Antibody Fv variants against the acyl-CoA thioesterase YigI

The target is the medium/long-chain acyl-CoA thioesterase YigI from Actinomycetota: MPGQAIDDLTAWLGLTWESAERVRLTIRPELINPAGLLAGPVAYAMVDYSMGSALWQQRSKGERIATIGISINYVQTARGGDVICESVVDRRNDRVAVLRSEVHHEDGRLLATAVGSFAIFPRERLRGFERGPAFPNA

Starting Fv, numbered sequentially along each chain: VH: EVQLLESGGGLVQPGGSLRLSCAVSGITYSIYYMNWVRQAPGKGLEWIGIIPSREGTQYATWAKGRFTISRDNSKNTVYLQMNSLRAEDTAVYYCARVRVYGRFFSYIDLWGQGTLVTVSS VL: DIQMTQSPSSVSASVGDRVTITCQSSPSRKSFEVSWYQQKPGKAPKLLIYEYDDLESGVPSRFSGSGSGTDFTLTISSLQPEDFATYYCGGGPNPLNPGTFGGGTKVEIK

Backbone model:
């Protein structure tokens, strides 16, 4: 998949954005655990990145975000095909946002659900991290 | 003090190929997010593409398929491979460092001096 | 693709004048990241303004940015001789949109 990655991890995963709230990838052998199933960390990454982009789209000027925590429940397994994650910002204030996500297989099965929280803070707290290309994204 | 220096420009015939290099110096960390931007004589700036670290490039629609961005972090160098060149590709080509906040926005905070590519018979 | 429409294409002004340059993005955005760049003849561009109204270090305070949604403005409050240049707005790439620049505004001193 060409052209839509934001870093090496998302490029390697094959993660593409369909909207700020919705990401997709195709399962390939490198994403499979020893049991022959989509590895749980792949779904977690889809959740984290789509929650992040969903919140980012709603930001006010000078806001930055970072993941505080994500709780994910793996509901069903997958061996191949496309996987889609959708995330929603349920509520936010000036400091914290609460989000939820669902991960579905292209055939409609629910693979995982998640809830998460993100910190919201002024960009001035990132002054030490803003130099060069090796920025912390979380 | 970070410096970006483009090289590899010159005269090339239509249909030809050329590879530009961007040497990066003065950095204590590897360069991960680099752009290429071009400017035809007397014209405005035109974004070509971005490379985050090694992979995950994104291209302007017009550049996709003809232009390829790559990098060699062991040499602190970013490349622009240009194929099937046309007269309208005549331009000064800049490499540029991208500053990234969060996951989803960027701006250029440092530009190289540029290298001229002329596509002419 | 996001398009950035910049106006005017050129401005002729005197030292001390207030100069205003506009940039319009299509589509509209709640918090669009827009930057402004200055380019003098024969030189590479340099960053003036990031996040549409934040001044880059070392840039004179006579430069300011404003805007929201689709409409962004660069203002030079009192034009100086060294401000003769071409100015570009730019929208950086993100996972949904490629990077783009406005068409440029040439500021000429009368």
């Amino acid at each position: 998949m060409p052209g839509q990655a934001i870093d090496d991890l998302t490029a390697w995963l094959g993660l593409t954005w369909e909207s700020a709230e919705r990401v997709r990838l195709t399962i390939r052998p490198e994403l499979i655990n020893p049991a022959g199933l989509l590895a749980g960390p792949v779904a977690y990454a889809m959740v984290d990145y789509s929650m992040g982009s969903a919140l980012w789209q709603q930001r006010s000027k000078g806001e930055r975000i970072a993941t505080i925590g994500i709780s994910i429940n793996y509901v069903q397994t997958a061996r191949g095909g496309d996987v889609i994650c959708e995330s929603v910002v349920d509520r936010r204030n000036d400091r914290v946002a609460v989000l939820r996500s669902e991960v579905h297989h292209e055939d409609g099965r629910l693979l995982a659900t998640a809830v998460g929280s993100f910190a919201i803070f002024p960009r001035e707290r990132l002054r030490g991290f803003e130099r060069g290309p090796a920025f912390p994204n979380a | 003090e970070v410096q970006l220096l483009e090289s590899g420009g010159g005269l090339v015939q239509p249909g030809g190929s050329l590879r530009l290099s961007c040497a990066v110096s003065g950095i204590t960390y590897s360069i991960y997010y680099m752009n290429w931007v071009r400017q035809a004589p007397g014209k405005g700036l035109e974004w070509i593409g971005i490379i985050p670290s090694r992979e995950g490039t994104q291209y302007a629609t017009w550049a996709k398929g003809r232009f390829t961005i790559s990098r060699d972090n062991s040499k602190n160098t970013v490349y622009l491979q240009m194929n099937s060149l046309r007269a309208e590709d005549t331009a000064v080509y800049y490499c540029a460092r991208v500053r990234v906040y969060g996951r989803f926005f960027s701006y250029i905070d440092l530009w190289g001096q540029g290298t001229l590519v002329t596509v002419s018979s | 693709d996001i398009q950035m429409t910049q106006s005017p294409s050129s401005v002729s002004a005197s030292v001390g004048d207030r100069v205003t340059i506009t940039c319009q993005s299509s589509p509209s955005r709640k918090s669009f990241e827009v930057s402004w760049y200055q380019q003098k003849p024969g030189k590479a561009p340099k960053l003036l303004i990031y996040e549409y109204d934040d001044l880059e270090s070392g840039v004179p305070s006579r430069f300011s940015g404003s805007g929201s949604g689709t409409d962004f403005t660069l203002t030079i409050s009192s034009l100086q001789p060294e401000d003769f240049a071409t100015y570009y707005c730019g929208g950086g790439p993100n996972p949904l949109n490629p990077g783009t620049f406005g068409g440029g505004t040439k500021v000429e001193i009368k």

All structures and binding effects here come from computational prediction, not from measurement.

Heavy-chain S30N + light-chain E51R is predicted to bind far worse than the starting design, which remains the template. The variant has no reliable pose. In the template, heavy-chain S30 only grazes target P133, whereas light-chain E51 forms salt bridges with target R64 and R123. Placing a positive charge between two arginines is the likelier cause, though the mutations are not tested separately.

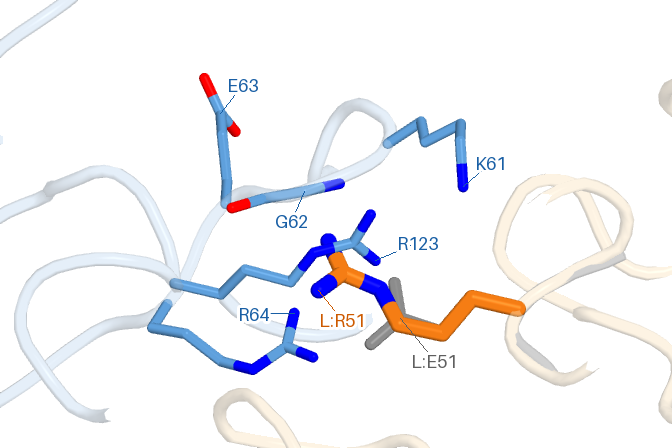
Light-chain E51R laid onto the template's pose near target K61, R64 and R123, with the old side chain gray, the new one orange and target residues blue. Throughout, dashed lines are the polar contacts of just the one model drawn; the text follows the consensus of the predictions, so the two can differ.

With heavy-chain E55G, predicted binding is essentially unchanged, and the template stays. E55 hydrogen-bonds to target D8 through its backbone. Glycine loses that bond and just brushes target A11, while heavy-chain R54 gains packing on D8. The glutamate side chain appears dispensable.

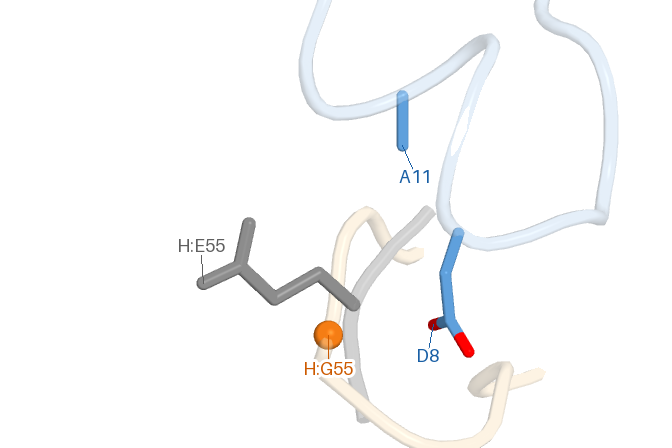
Heavy-chain E55G with target D8 and A11.

Light-chain Y52F is predicted to bind about as well as the template and is not kept. Both rings lie against target K61, so the tyrosine hydroxyl seems to add little.

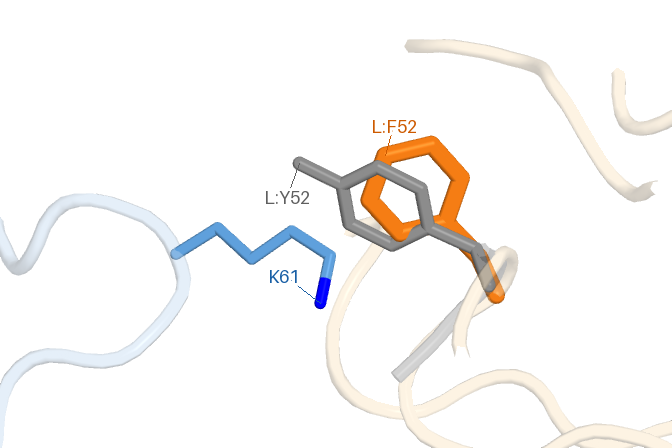
Light-chain Y52F with target K61.

Heavy-chain F104S + light-chain E51Q is predicted to impair binding severely and is discarded. No dependable pose emerges. In the template, heavy-chain F104 sits against target I6, W17, G52, S53 and W56, a largely hydrophobic patch that a small polar serine could hardly cover. Glutamine keeps the shape of light-chain E51 but lacks the charge for its salt bridges. Either loss could account for the result.

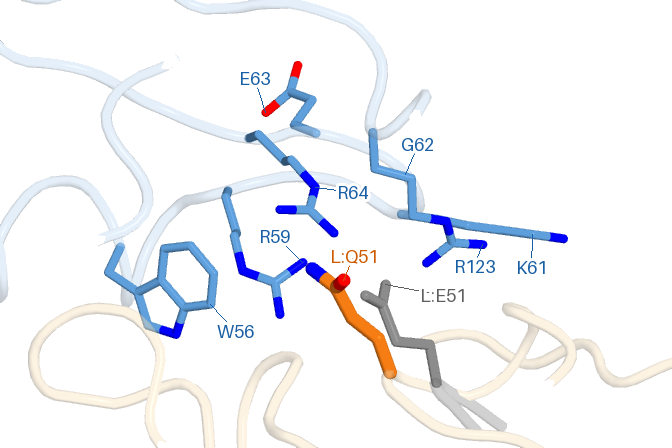
Light-chain E51Q with target K61, R64 and R123.

Predicted binding is weaker with heavy-chain Y101L + light-chain E33N, so the template stands. Heavy-chain Y101 rests on target R64 and E130, while light-chain E33 hydrogen-bonds to target W56 and pairs with target R59. The shorter, neutral asparagine cannot make that salt bridge, which may matter, but the pose is too uncertain to assign the loss to either mutation.

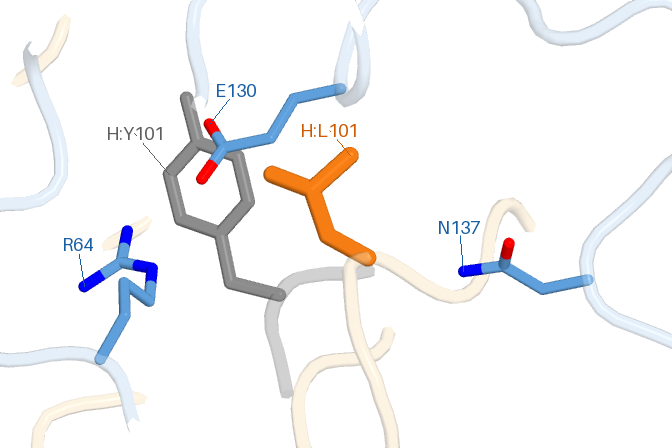
Heavy-chain Y101L with target R64, E130 and N137.

Heavy-chain S30K leaves predicted binding about level and is not adopted. The serine has only a glancing contact with target P133, and the lysine finds no steady partner. The pose shifts, with heavy-chain R103 trading packing on target Y49 for I65, to no evident benefit.

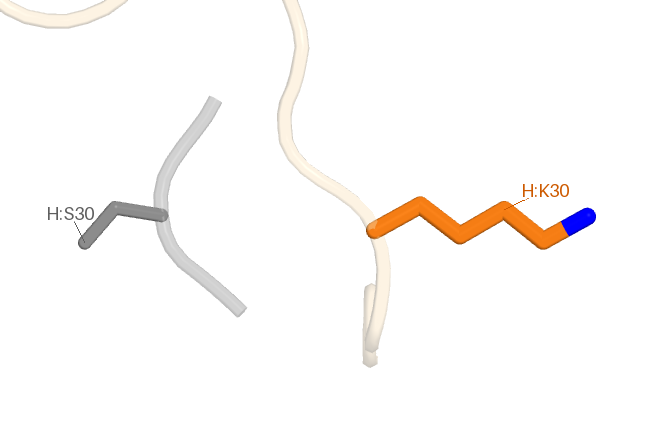
Heavy-chain S30K, with the template laid onto the new pose and no target residue close enough to draw.

Light-chain Y52A is predicted to diminish binding and is dropped. Alanine removes the ring that lies on target K61, and the pose becomes uncertain. Since phenylalanine is tolerated here, the useful feature is probably a broad surface against the lysine's aliphatic stem.

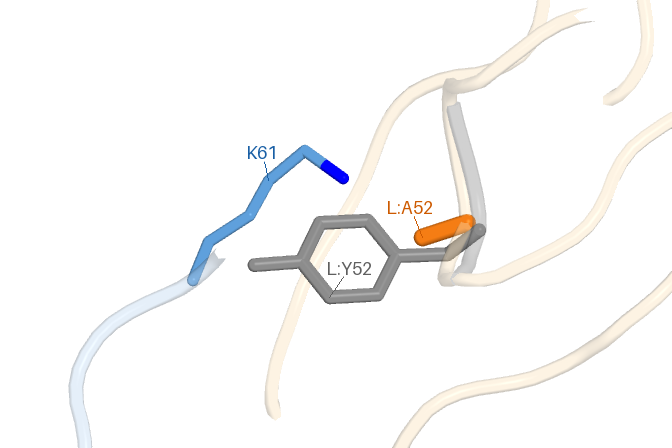
Light-chain Y52A laid onto the template's pose, with target K61.

Light-chain P95F is predicted to improve binding and becomes the template. In this CDR-L3 position, proline packs on target I6 and W17. Phenylalanine gives up I6 but keeps W17, reaches A20, S53 and W56, and adds a backbone-to-backbone hydrogen bond with target Q4. The larger ring plausibly fills the space by the two tryptophans better, even though light-chain L96 loses its packing on W17.

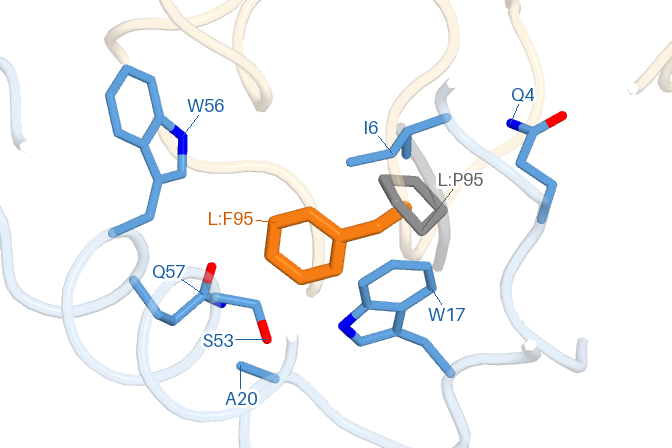
Light-chain P95F with target Q4, I6, W17, A20, S53 and W56.

For heavy-chain Y29V + light-chain D54N, predicted binding is much weaker, and the pair is rejected. Heavy-chain Y29 lightly touches target F135 and P136, and valine holds no steady contact. Light-chain D54 forms salt bridges with target K61 and R123, whereas asparagine merely skims R123. New hydrogen bonds from heavy-chain R99 to the target backbone do not compensate. The lost charge is a plausible cause, but Y29V may contribute.

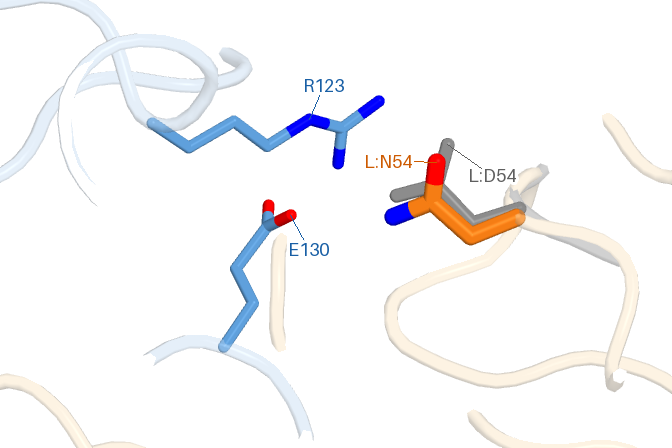
Light-chain D54N with target R123 and E130, with the template laid onto the new pose.

Light-chain D54E + P98Y makes no clear difference to predicted binding and is not carried forward. Glutamate preserves both salt bridges and also packs on target R123, suggesting that charge matters more than length here. Light-chain P98 has no steady contact, and tyrosine there scarcely reaches target P2.

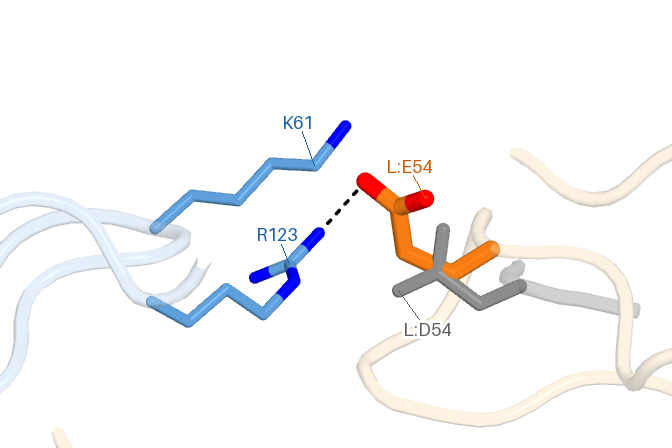
Light-chain D54E with target K61 and R123.

Heavy-chain P52F is predicted to boost binding substantially and joins the template. The CDR-H2 proline packs on target I6 and D7, and phenylalanine extends that contact to A5. Around it, heavy-chain S53 and G56 gain backbone hydrogen bonds to target D8, and heavy-chain R54 packs against the same residue. The ring probably buries more of the target's N-terminal segment, while removing proline may let the loop settle around the aspartate.

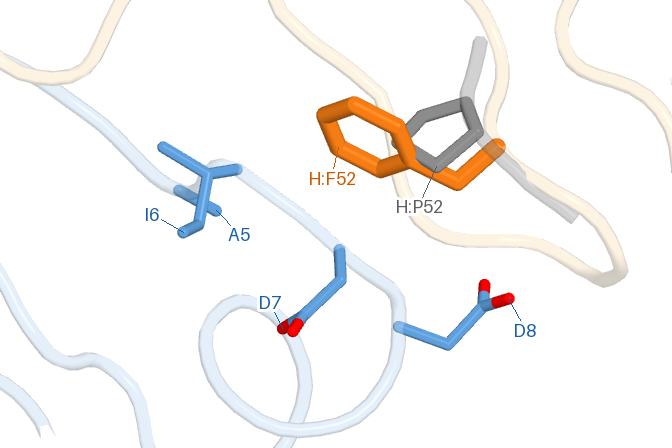
Heavy-chain P52F with target A5, I6, D7 and D8.

Light-chain F95T is predicted to bind worse, so the template keeps F95. Threonine packs on target I6 and W56 and makes a backbone hydrogen bond to W56, but loses Q4, W17, A20 and S53. Heavy-chain F104 also comes off target I6. Like proline, threonine appears too small to span this patch.

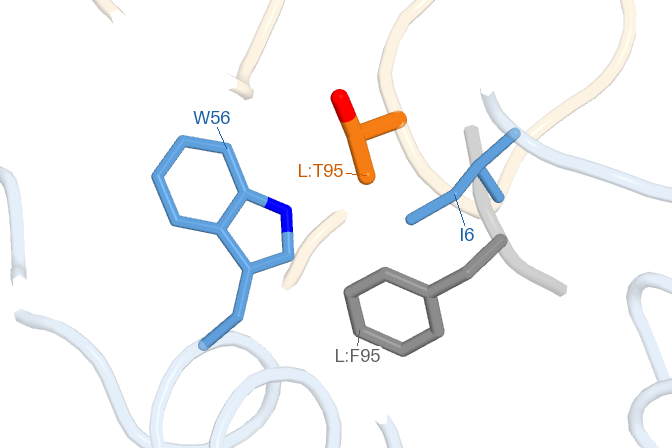
Light-chain F95T with target I6 and W56, with the template laid onto the new pose.

Heavy-chain Y101D + light-chain F32I has little effect on predicted binding, and neither mutation is retained. Aspartate keeps the backbone hydrogen bond to target R64 and adds a salt bridge with it. Isoleucine packs on target R59, which light-chain F32 hardly reaches. The contacts do not explain the lack of a gain, but heavy-chain position 101 seems able to do without a ring.

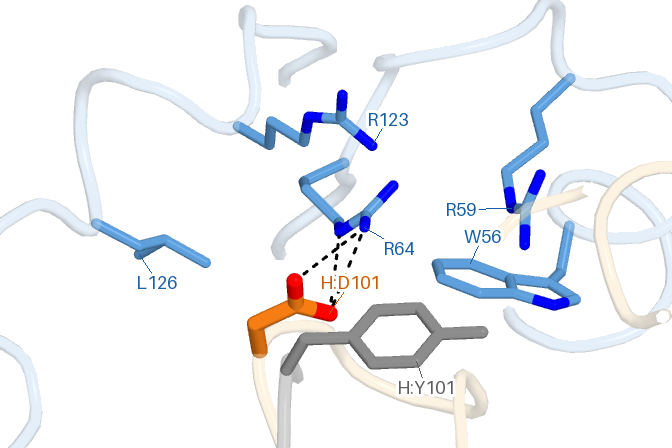
Heavy-chain Y101D with target R64, R123 and L126.

With light-chain L96M, predicted binding holds steady and the template is unchanged. Leucine packs on target W17 and S19 in this template, while methionine keeps only S19. The W17 contact may be expendable because light-chain F95 already covers that tryptophan.

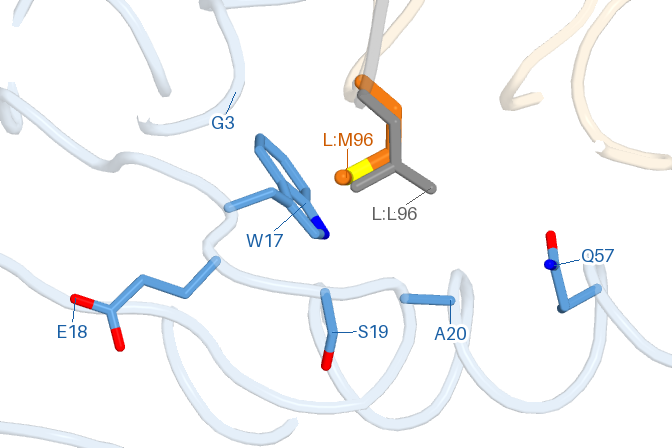
Light-chain L96M with target W17, S19 and A20.

Heavy-chain S30Q is predicted to bind much like the template and is set aside. Serine now grazes target N137, and glutamine makes no lasting contact. Heavy-chain Y101 picks up target L126 and E130 without a net gain. As with lysine, the result suggests a tolerant position at the rim.

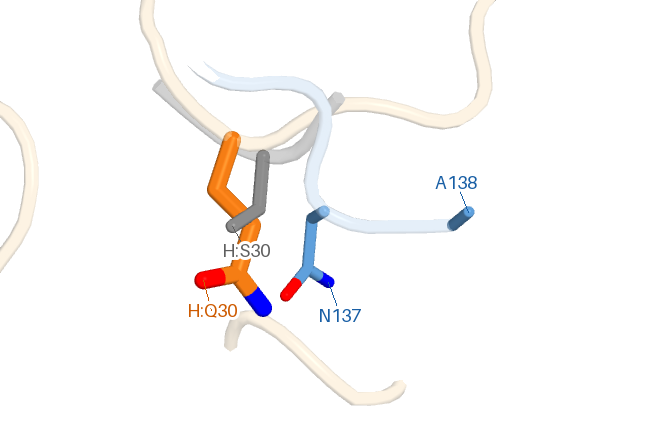
Heavy-chain S30Q with target N137 and A138.

Heavy-chain I31L + F52N is predicted to impair binding sharply and is not kept. Heavy-chain I31 packs on target P133, while leucine only brushes P133, A134 and F135. Asparagine replaces the ring's packing on target A5, I6 and D7 with a hydrogen bond to the D7 backbone. The pose shifts, and heavy-chain R54 and G56 lose their backbone bonds to target D8. Given the effect of P52F alone, losing the ring is the likelier cause, although I31L may share in it.

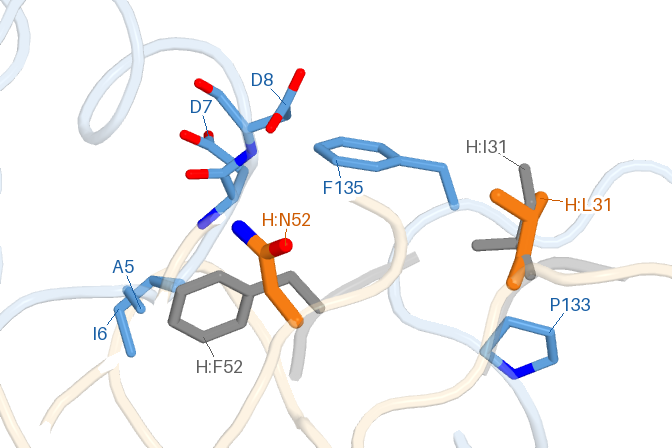
Heavy-chain F52N and I31L with target A5, I6, D7, D8, P133 and F135.

Predicted binding is stronger with heavy-chain R54L + Q58R, which becomes the template. Leucine keeps the arginine's backbone hydrogen bond and packing with target D8. Heavy-chain Q58 packs on target Q4 and bonds to the A5 backbone; R58 keeps both and adds packing and a hydrogen bond to the backbone of target G3. Elsewhere, heavy-chain S30 gains a bond to target N137 and light-chain E33 one to W56, while heavy-chain S53 loses a side-chain bond to D8 and light-chain F95 its bond to Q4. Arginine's longer reach may explain the gain, but neither mutation is tested alone.

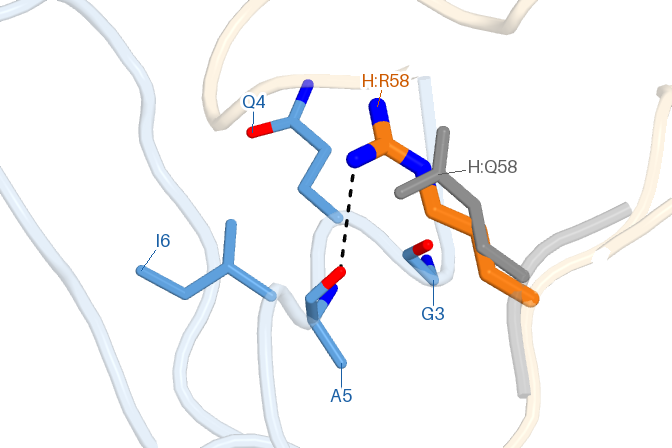
Heavy-chain Q58R with target G3, Q4, A5 and I6.

The best design carries heavy-chain P52F + R54L + Q58R and light-chain P95F. It has a confidently modelled interface and is predicted to bind far better than the start.

Final sequence: VH: EVQLLESGGGLVQPGGSLRLSCAVSGITYSIYYMNWVRQAPGKGLEWIGIIFSLEGTRYATWAKGRFTISRDNSKNTVYLQMNSLRAEDTAVYYCARVRVYGRFFSYIDLWGQGTLVTVSS VL: DIQMTQSPSSVSASVGDRVTITCQSSPSRKSFEVSWYQQKPGKAPKLLIYEYDDLESGVPSRFSGSGSGTDFTLTISSLQPEDFATYYCGGGPNFLNPGTFGGGTKVEIK

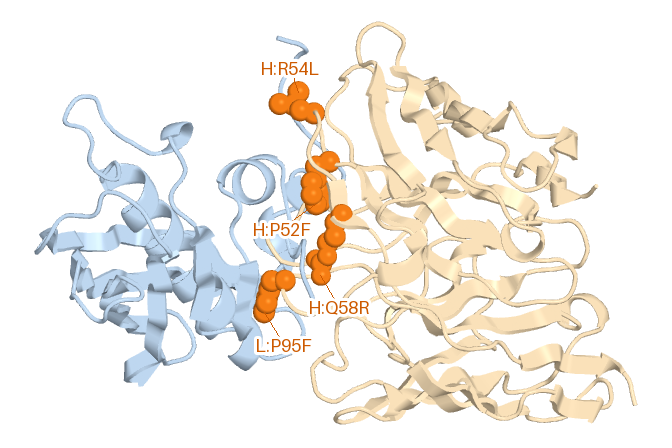
The final complex, with the target pale blue, the binder pale orange and side chains that differ from the start as orange spheres.

The predictions favor aromatic rings at two sites above all: heavy-chain F52 along target A5 to D8, and light-chain F95 against target W17, A20, S53 and W56. They also favor a CDR-H2 backbone that bonds to target D8, with heavy-chain L54 and R58 supported as a pair. A ring at light-chain position 52, either tyrosine or phenylalanine, suits target K61.

The favored design also keeps heavy-chain F104 and F105 on target W56, and heavy-chain R103 paired with target D48. Acidic light-chain E33, E51, D53 and D54 meet the basic cluster of target R59, K61, R64 and R123. Evidence for these positions is less direct, since they are either never mutated or changed only in pairs.

Heavy-chain positions 30 and 55 and light-chain position 96 tolerate the single substitutions tried, with no predicted gain. The predictions argue against replacing the key rings with small or polar side chains, and against neutralizing or reversing the light-chain charges that face the basic cluster.